A phenylalanine sits in a loop of the target, its aromatic ring offering a nonpolar surface right beside an acidic aspartate. Nearby are another loop, bearing tyrosines, and a helix. The target is an N-sulphoglucosamine sulphohydrolase C-terminal domain-containing protein from a Verrucomicrobiota bacterium, possibly just one domain of it, and the binder is a nanobody. Every structure and binding outcome here is computed, not measured.

Target sequence: MEESTRAVVTSDGWKLCLRDQDFNELYNLKGDPIEAHNLYYTGTYDAVIARGRDEIHRWQETTDDHLKI

Starting nanobody: EVQLQASGGGFVQPGGSLRLSCAASGSLSSLDHVGWFRQAPGKEREFVSAINLRRNDKSYYADSVKGRFTISRDNSKNTVYLQMNSLRAEDTATYYCAPLYPYPTPGRYDYWGQGTQVTVSS

The predicted pose of the binder on its target:
Amino acid sequence: MEESTRAVVTSDGWKLCLRDQDFNELYNLKGDPIEAHNLYYTGTYDAVIARGRDEIHRWQETTDDHLKI
Amino acid sequence: EVQLQASGGGFVQPGGSLRLSCAASGSLSSLDHVGWFRQAPGKEREFVSAINLRRNDKSYYADSVKGRFTISRDNSKNTVYLQMNSLRAEDTATYYCAPLYPYPTPGRYDYWGQGTQVTVSS
């Protein structure tokens, strides 16, 4: 019920937002700094998503965060 | 597995309107989100709109269509709609609908179906 969003900005300029049972987002901040074009569901950037998810999941493990994302 | 089929495209003048339909082969209530996408020749497929069927039809729009397009659903017809108003030449594309999945899975989007063509030209 509380905060259900976890986000990361990767070192190469991607912003990934993951949510429990809600709308996920991926932005290429270098080419889209105003976050106008959500790339999460287009199918093209699955490798970028996987890297960002790994970063978020490592932070969850470190902080004992059990949110399923 | 619920399959989705887009239809309702056509030729329209700038400023005109069209309503696209996304018909489901099974129950829409088995899905979390349904999304609309579009792709023009030579361009990358882009997100247009989505509806969260489990959270009171909460709706999402790309900035380029916000205020002009409206997504909705009709459970009795097992269909999601995209009402497109104030159409512009840059809206010309093949439009597709698909279920949205929370995790990337190889091959999930390999076959987007035929889509439906929207052409906005004077």

Numbering runs sequentially along each chain, without an antibody scheme. The phenylalanine is the target's Phe23, contacted at the start by the binder's Phe47, Ala50, Tyr60 and Leu100. Each design edits the binder from the baseline, the best design so far, and is compared with it.

## Design 1: position 109

Tyr109→Asn replaces a CDR3 ring that only grazes the target's Tyr41 and Gly43. Computed binding is essentially unchanged, and the starting nanobody remains the baseline. Asn109 rests against Gly43 and hydrogen-bonds to its backbone, while the binder's Arg55 loses its bond to the backbone of target Asp20. Gain and loss may cancel.

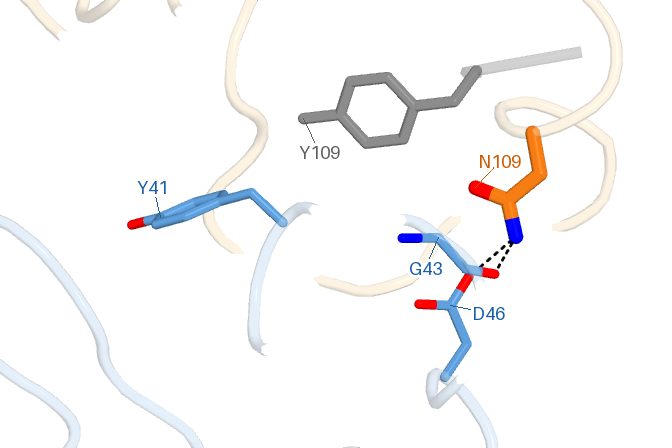
Tyr109→Asn near target Tyr41, Gly43 and Asp46, with the old side chain gray, the new one orange and the target's residues blue. Each close-up shows one of several predicted models, with close polar atoms joined by dashes; a bond that most other predictions lack is treated as absent in the text.

## Design 2: positions 102 and 103

Pro102→Asp + Tyr103→Ile changes neighbors in CDR3. The proline bonds through its backbone to the target's Asn24 and Tyr40, and the tyrosine lies against target Arg53 and Ile69. The pair is predicted to bind better and becomes the baseline.

Asp102 hydrogen-bonds to Asn24 and Tyr41 of the target and keeps the backbone bond to Tyr40. Ile103 only brushes Arg53, and the binder's Arg108 gains a bond to Tyr40's backbone. A carboxylate can accept hydrogen bonds that proline's ring cannot, a plausible source of the gain, though the two edits are not separated.

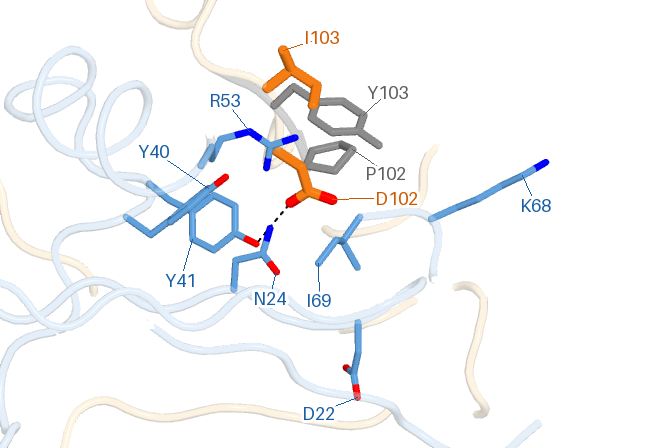
Pro102→Asp + Tyr103→Ile, with target residues including Asn24, Tyr40, Tyr41, Arg53 and Ile69.

## Design 3: positions 58 and 109

In Lys58→Arg + Tyr109→Phe, the old CDR2 lysine forms salt bridges with target Glu3 and Asp22. The tyrosine, in this baseline, sits against target Tyr41 and Gly43 and bonds to Tyr41's backbone. The design underperforms in silico and is dropped. Arg58 pairs only with Asp22, and Phe109 touches target Tyr41, Thr42 and Gly43 without a hydrogen bond. Either lost polar contact could contribute.

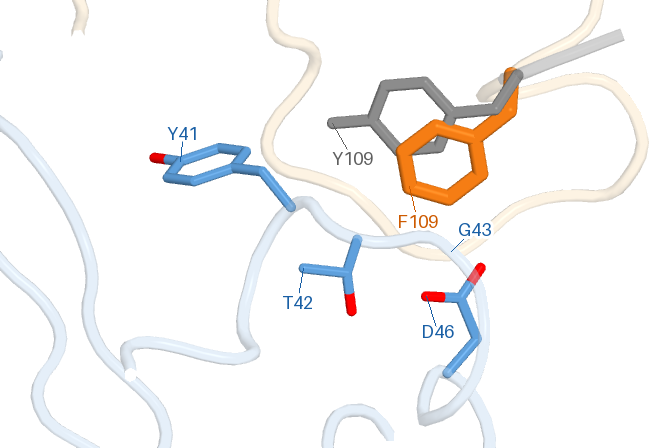
Tyr109→Phe beside target Tyr41, Thr42, Gly43 and Asp46.

## Design 4: position 109

Tyr109→Asn returns, now removing a tyrosine that contacts target Gly43 and bonds to the backbone of Tyr41. Computed binding goes up, and this is the new baseline.

Asn109 makes only glancing contact with Gly43. The binder's framework Arg45 gains a bond to the backbone of target Thr42, while its Arg108 loses the one to Tyr40. The smaller side chain may let the framework settle differently, but the contacts do not clearly explain the gain. The same edit was neutral in design 1, so its predicted value depends on the surrounding sequence.

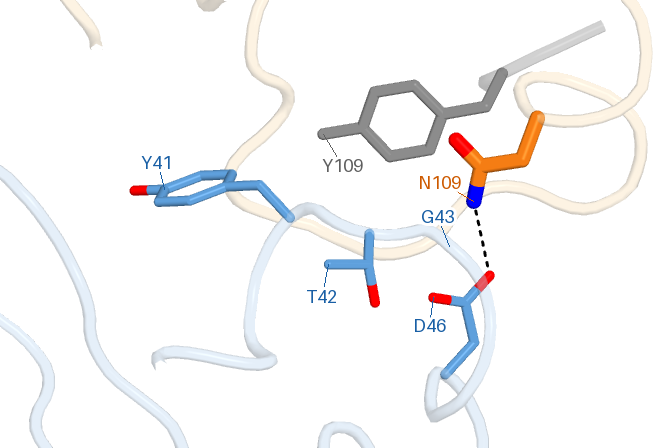
Tyr109→Asn beside target Tyr41, Thr42, Gly43 and Asp46.

## Design 5: positions 33 and 101

His33→Lys + Tyr101→Asp alters a CDR1 histidine that leans on target Asp22 and a CDR3 tyrosine that skims target Tyr40 and Tyr41. The result is predicted to bind far worse and is discarded. It has no reliable placement on the target, so no new contacts can be read. An added negative charge beside the binder's Asp102 might disturb CDR3, but either edit could be responsible.

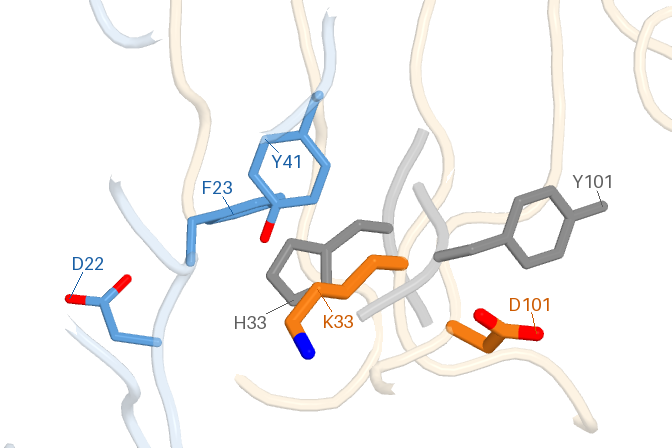
His33→Lys + Tyr101→Asp near target Asp22, Phe23 and Tyr41.

## Design 6: positions 101 and 102

Tyr101→Gly + Asp102→Ala removes the lightly touching tyrosine along with the aspartate, which bonds to target Asn24 and Tyr41 and, through its backbone, to Tyr40 and Arg53. Computed binding goes down sharply, and the baseline stands. The modelled complex is too uncertain to interpret. Alanine has no hydrogen-bonding side chain and glycine loosens a loop, so both are plausible causes.

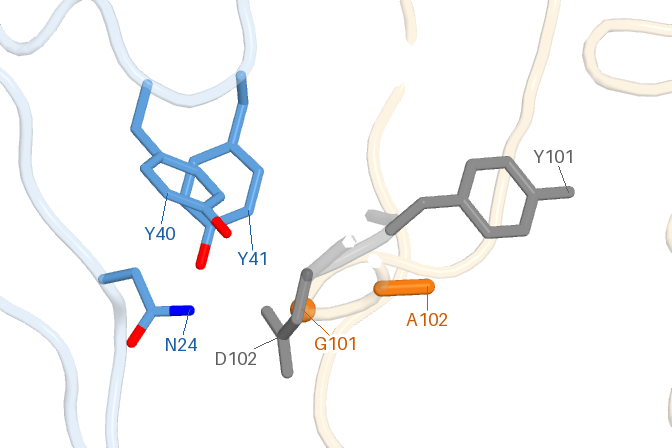
Tyr101→Gly + Asp102→Ala near target Asn24, Tyr40 and Tyr41.

## Design 7: position 100

Leu100→Met changes the CDR3 residue that touches both Phe23 and Tyr41 of the target. It underperforms in silico and is not kept. Met100 retains only Tyr41, and the binder's Phe47 also leaves Phe23. New contacts from binder His33, Glu44 and Trp112, to target Phe23, Tyr45 and Thr42 respectively, do not compensate. Branched leucine probably fits between the rings better than slender, flexible methionine.

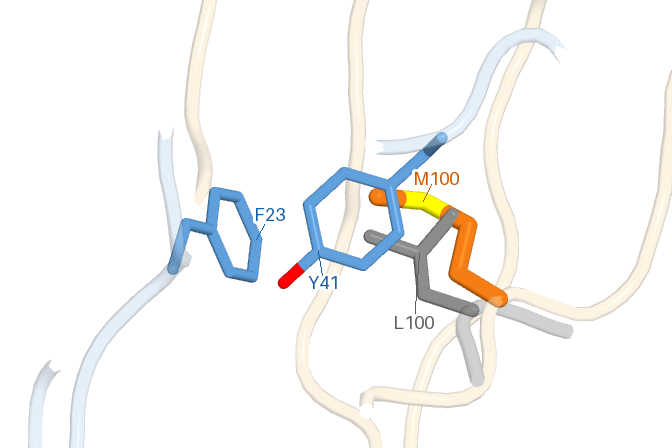
Leu100→Met with target Phe23 and Tyr41.

## Design 8: position 102

Asp102→Met alone replaces the carboxylate that bonds to the target's Asn24 and Tyr41. Predicted binding is far worse, with no dependable binding geometry, and the edit is rejected. Here the loss belongs to one position. Methionine is longer and largely nonpolar, so it likely crowds this polar spot while leaving its hydrogen-bonding groups unsatisfied.

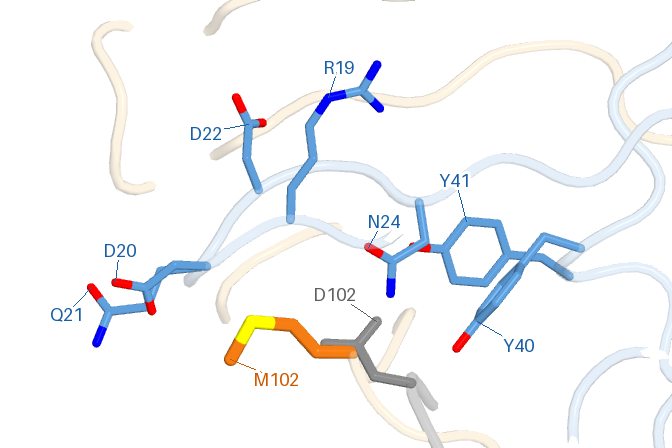
Asp102→Met, with target residues including Asp22, Asn24, Tyr40 and Tyr41.

## Design 9: positions 100 and 101

Leu100→Val + Tyr101→Val shortens the leucine spanning target Phe23 and Tyr41 and the tyrosine at the edge of target Tyr40 and Tyr41. The design underperforms badly in silico and is set aside. Its position on the target is unresolved. Valine may be too short to span the rings. Also, every design that replaces Tyr101 has fared poorly, hinting that it supports the loop, although it is never edited alone.

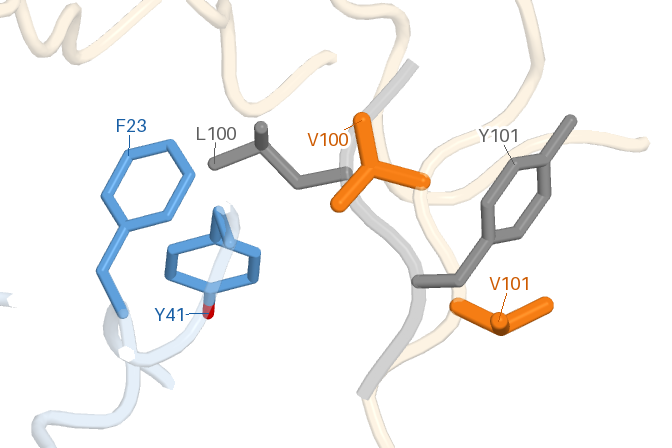
Leu100→Val + Tyr101→Val near target Phe23 and Tyr41.

## Design 10: positions 33 and 102

His33→Arg + Asp102→Met edits the histidine against target Asp22 and the aspartate bonded to target Asn24 and Tyr41. Computed binding falls steeply, leaving the baseline as it is. No trustworthy complex emerges. Met102 causes a comparable loss alone, so this says little about Arg33 except that it offers no rescue.

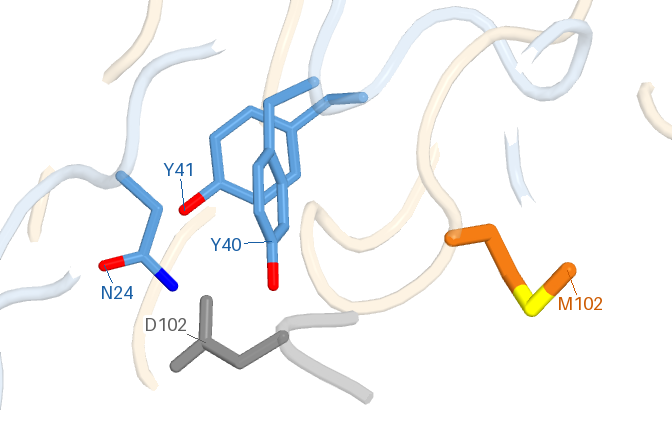
Asp102→Met, laid onto the earlier design's pose, with target Asn24, Tyr40 and Tyr41.

## Design 11: positions 33 and 53

His33→Lys + Leu53→Phe combines an edit at the histidine touching target Asp22 with one at a CDR2 leucine that has no consistent target contact. This design outperforms the baseline in silico and replaces it.

Lys33 bonds to the backbone of Asp22 and lies along target Phe23, while the binder's Phe53 makes no lasting contact. Binder Phe47 shifts from Phe23 to target Asn38 and Tyr41, and binder Asn52 comes against Phe23. The binder's Phe37 lets go of target Thr42, and its Tyr60 loses a bond to Asp22.

Lysine plausibly suits this spot, with a hydrocarbon stem for the ring and an amine for the backbone carbonyl, but Phe53 could help indirectly. Since Lys33 is tolerated here, suspicion in design 5 shifts toward Asp101.

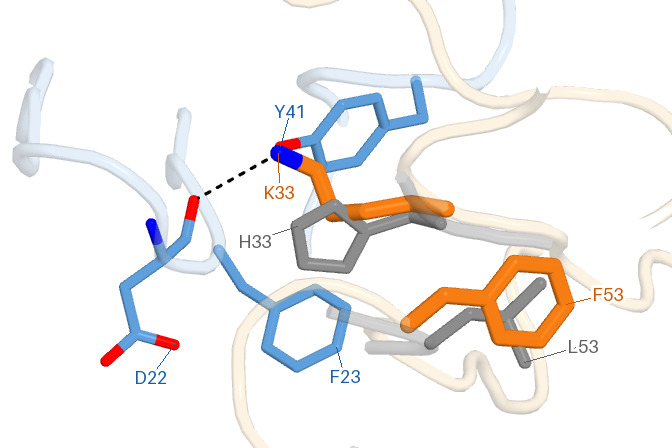
His33→Lys + Leu53→Phe, with target Asp22, Phe23 and Tyr41.

## Design 12: positions 55 and 103

Arg55→Leu + Ile103→Met replaces a CDR2 arginine bonded to the backbones of target Asp20 and Gln21, and an isoleucine just reaching target Arg53. The design is predicted to bind about as well as the baseline, which stays. Leu55 rests on target Gln21 and Asp22, and Met103 on Arg53. The binder's Phe37 regains target Thr42, but its Lys33 loses the backbone bond. Added packing may offset the lost hydrogen bonds.

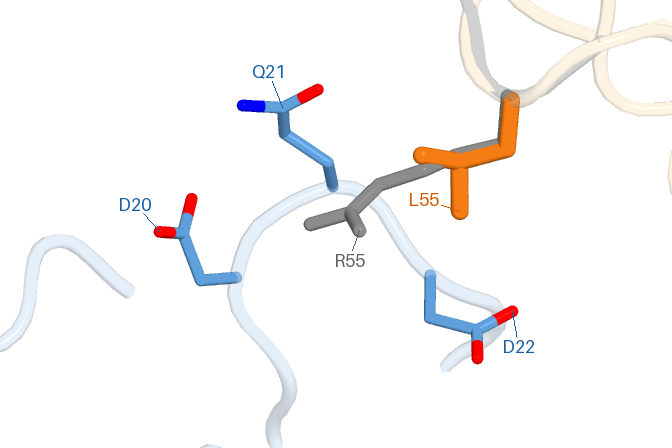
Arg55→Leu beside target Asp20, Gln21 and Asp22.

## Design 13: position 51

Ile51→Val trims a CDR2 residue in marginal contact with target Phe23. Computed binding holds steady, and the edit is not adopted. Valine is equally peripheral, and the binder's Lys33 adds contact with target Asp22. The missing methyl group apparently does little at the interface.

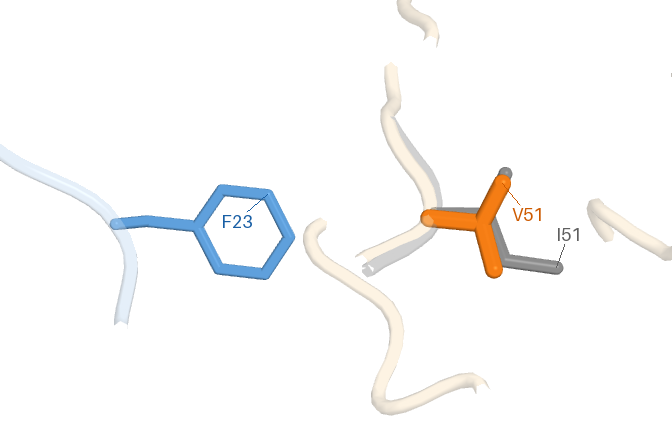
Ile51→Val near target Phe23.

## Design 14: positions 55 and 104

Arg55→Asn + Pro104→Tyr changes the arginine bonded to target Asp20 and Gln21, and the CDR3 proline seated on Asp46 and Ile49 of the target's helix. The pair is predicted to bind worse and is dropped. Asn55 keeps only the bond to Gln21's backbone, and Tyr104 touches only Asp46. Binder Leu100 loses target Phe23, though binder Tyr60 gains a bond to target Asn38. Swapping rigid proline for a bulky ring may unseat CDR3.

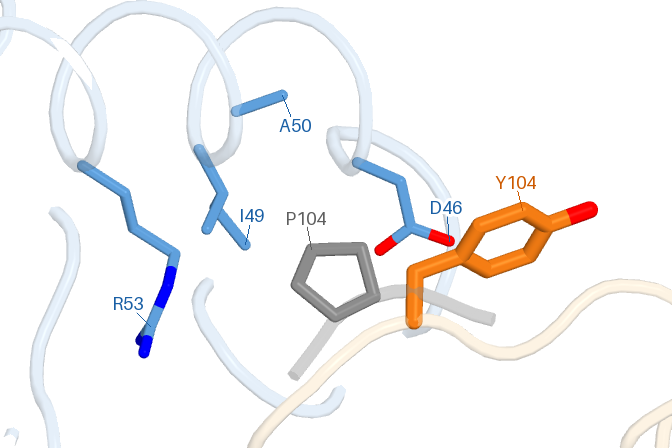
Pro104→Tyr beside target Asp46, Ile49, Ala50 and Arg53.

## Design 15: positions 102 and 105

Asp102→Glu + Thr105→Val lengthens the acid bonded to target Asn24, Tyr40 and Tyr41 and replaces a CDR3 threonine that grazes target Asp46. Computed binding goes down, so neither edit is kept. Glu102 preserves those bonds and also presses on Tyr41, and Val105 remains peripheral. The binder's Lys33 trades its backbone bond to target Asp22 for simple contact. The longer acid may nudge the interface, but the contacts leave the cause unclear.

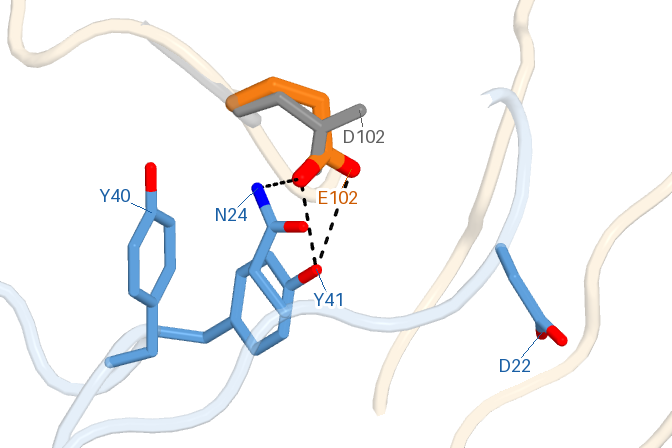
Asp102→Glu with target Asp22, Asn24, Tyr40 and Tyr41.

## Design 16: positions 33 and 55

Lys33→Phe + Arg55→His removes a lysine engaging target Asp22 and Phe23 and an arginine engaging target Asp20 and Gln21. The design underperforms by a wide margin in silico and is discarded.

Phe33 touches Asp22 and Phe23 without hydrogen bonding, and His55 hardly reaches Gln21 and Asp22. The binder's Phe47 returns to Phe23, its Asn52 leaves that ring, and its Tyr60 bonds to Asp22 again, undoing much of design 11's rearrangement. Losing backbone bonds and positive charge beside an acidic loop is a likely cause.

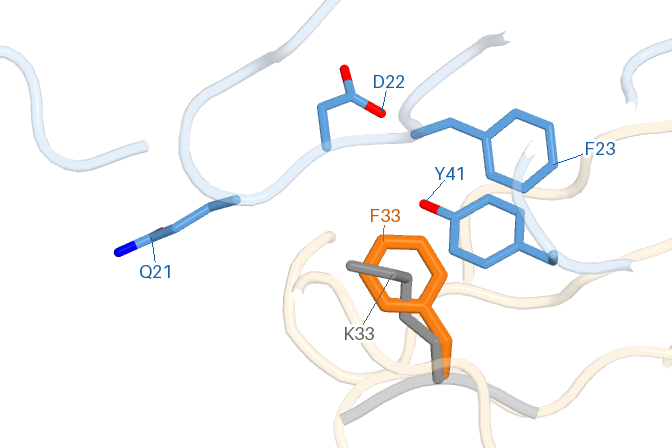
Lys33→Phe near target Gln21, Asp22, Phe23 and Tyr41.

## Design 17: position 55

Arg55→Asn by itself replaces the arginine bonded to the backbones of target Asp20 and Gln21. The design performs on a par with the baseline in silico and does not displace it. Asn55 bonds to Gln21's backbone, and binder Phe37 picks up target Thr42. The bond to Asp20 thus looks dispensable, which points to Pro104→Tyr as the likelier problem in design 14.

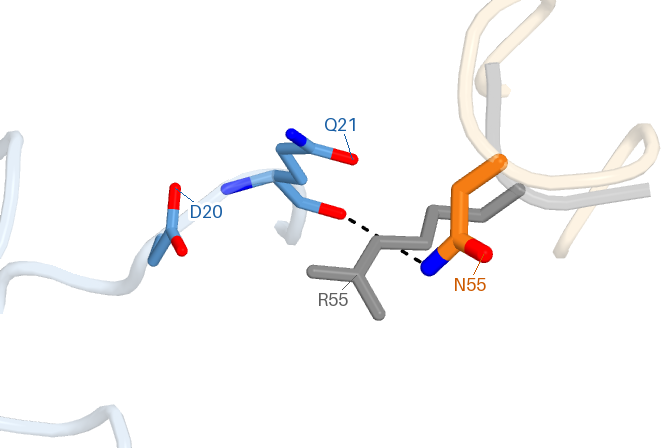
Arg55→Asn beside target Asp20 and Gln21.

## Design 18: positions 58 and 105

Lys58→Asn + Thr105→Asn exchanges the lysine salt-bridged to target Asp22 and the threonine at the fringe of target Asp46. Computed binding stays level, and the baseline is retained. Asn58 hydrogen-bonds to Asp22, Asn105 remains at the fringe, and binder Pro104 gains contact with target Arg53. A neutral hydrogen bond seems able to stand in for the salt bridge here.

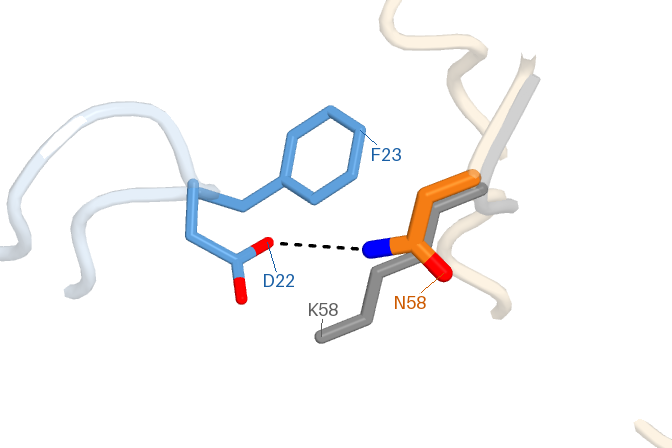
Lys58→Asn with target Asp22 and Phe23.

## Design 19: positions 51 and 55

Ile51→Tyr + Arg55→Ser enlarges the residue that brushes target Phe23 and shrinks the one bonded to target Asp20 and Gln21. The design is predicted to bind much like the baseline, which is kept. Tyr51 is still marginal, and Ser55 touches Gln21 and bonds to its backbone. Binder Lys58 loses some contact with target Asp22. Both edited positions appear tolerant of changes in size.

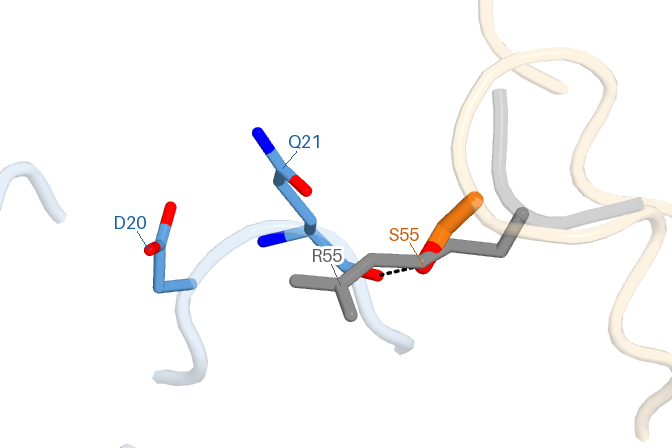
Arg55→Ser beside target Asp20 and Gln21.

## What the target wants

The best overall is design 11, carrying His33→Lys + Leu53→Phe + Pro102→Asp + Tyr103→Ile + Tyr109→Asn. It is predicted to bind far better than the start, with moderate confidence in the modelled interface.

Final nanobody: EVQLQASGGGFVQPGGSLRLSCAASGSLSSLDKVGWFRQAPGKEREFVSAINFRRNDKSYYADSVKGRFTISRDNSKNTVYLQMNSLRAEDTATYYCAPLYDIPTPGRNDYWGQGTQVTVSS

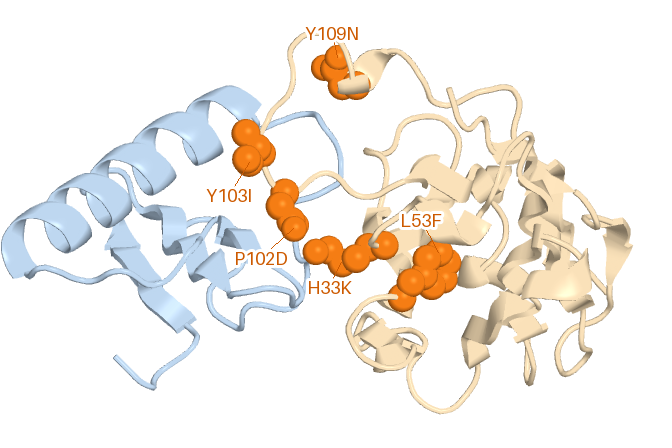
The whole final complex, target pale blue and binder pale orange, with side chains that differ from the start as orange spheres.

The predictions favor a binder that covers the target's Phe23 and Tyr41 with nonpolar side chains and meets the neighboring loops with hydrogen bonds. Binder Leu100 spans both rings, with Ala50 and Tyr60 on Phe23 and framework Phe37 and Phe47 on Tyr41. At binder position 102 they favor a short acid facing target Asn24 and Tyr41, and at 104 a compact proline against the helix. Lysine at 33, introduced with Phe53, suits the target's Asp22 and Phe23, while asparagine at 109 helps in the Asp102 and Ile103 background.

Binder positions 51 and 55 allow more freedom, and Asn58 appears an acceptable partner for target Asp22. The predictions argue most directly against methionine at 100 or 102. On the weaker evidence of paired edits, they also discourage replacing Tyr101, putting a bulky ring at 104, or exchanging both Lys33 and Arg55 for rings beside the target's acidic loop.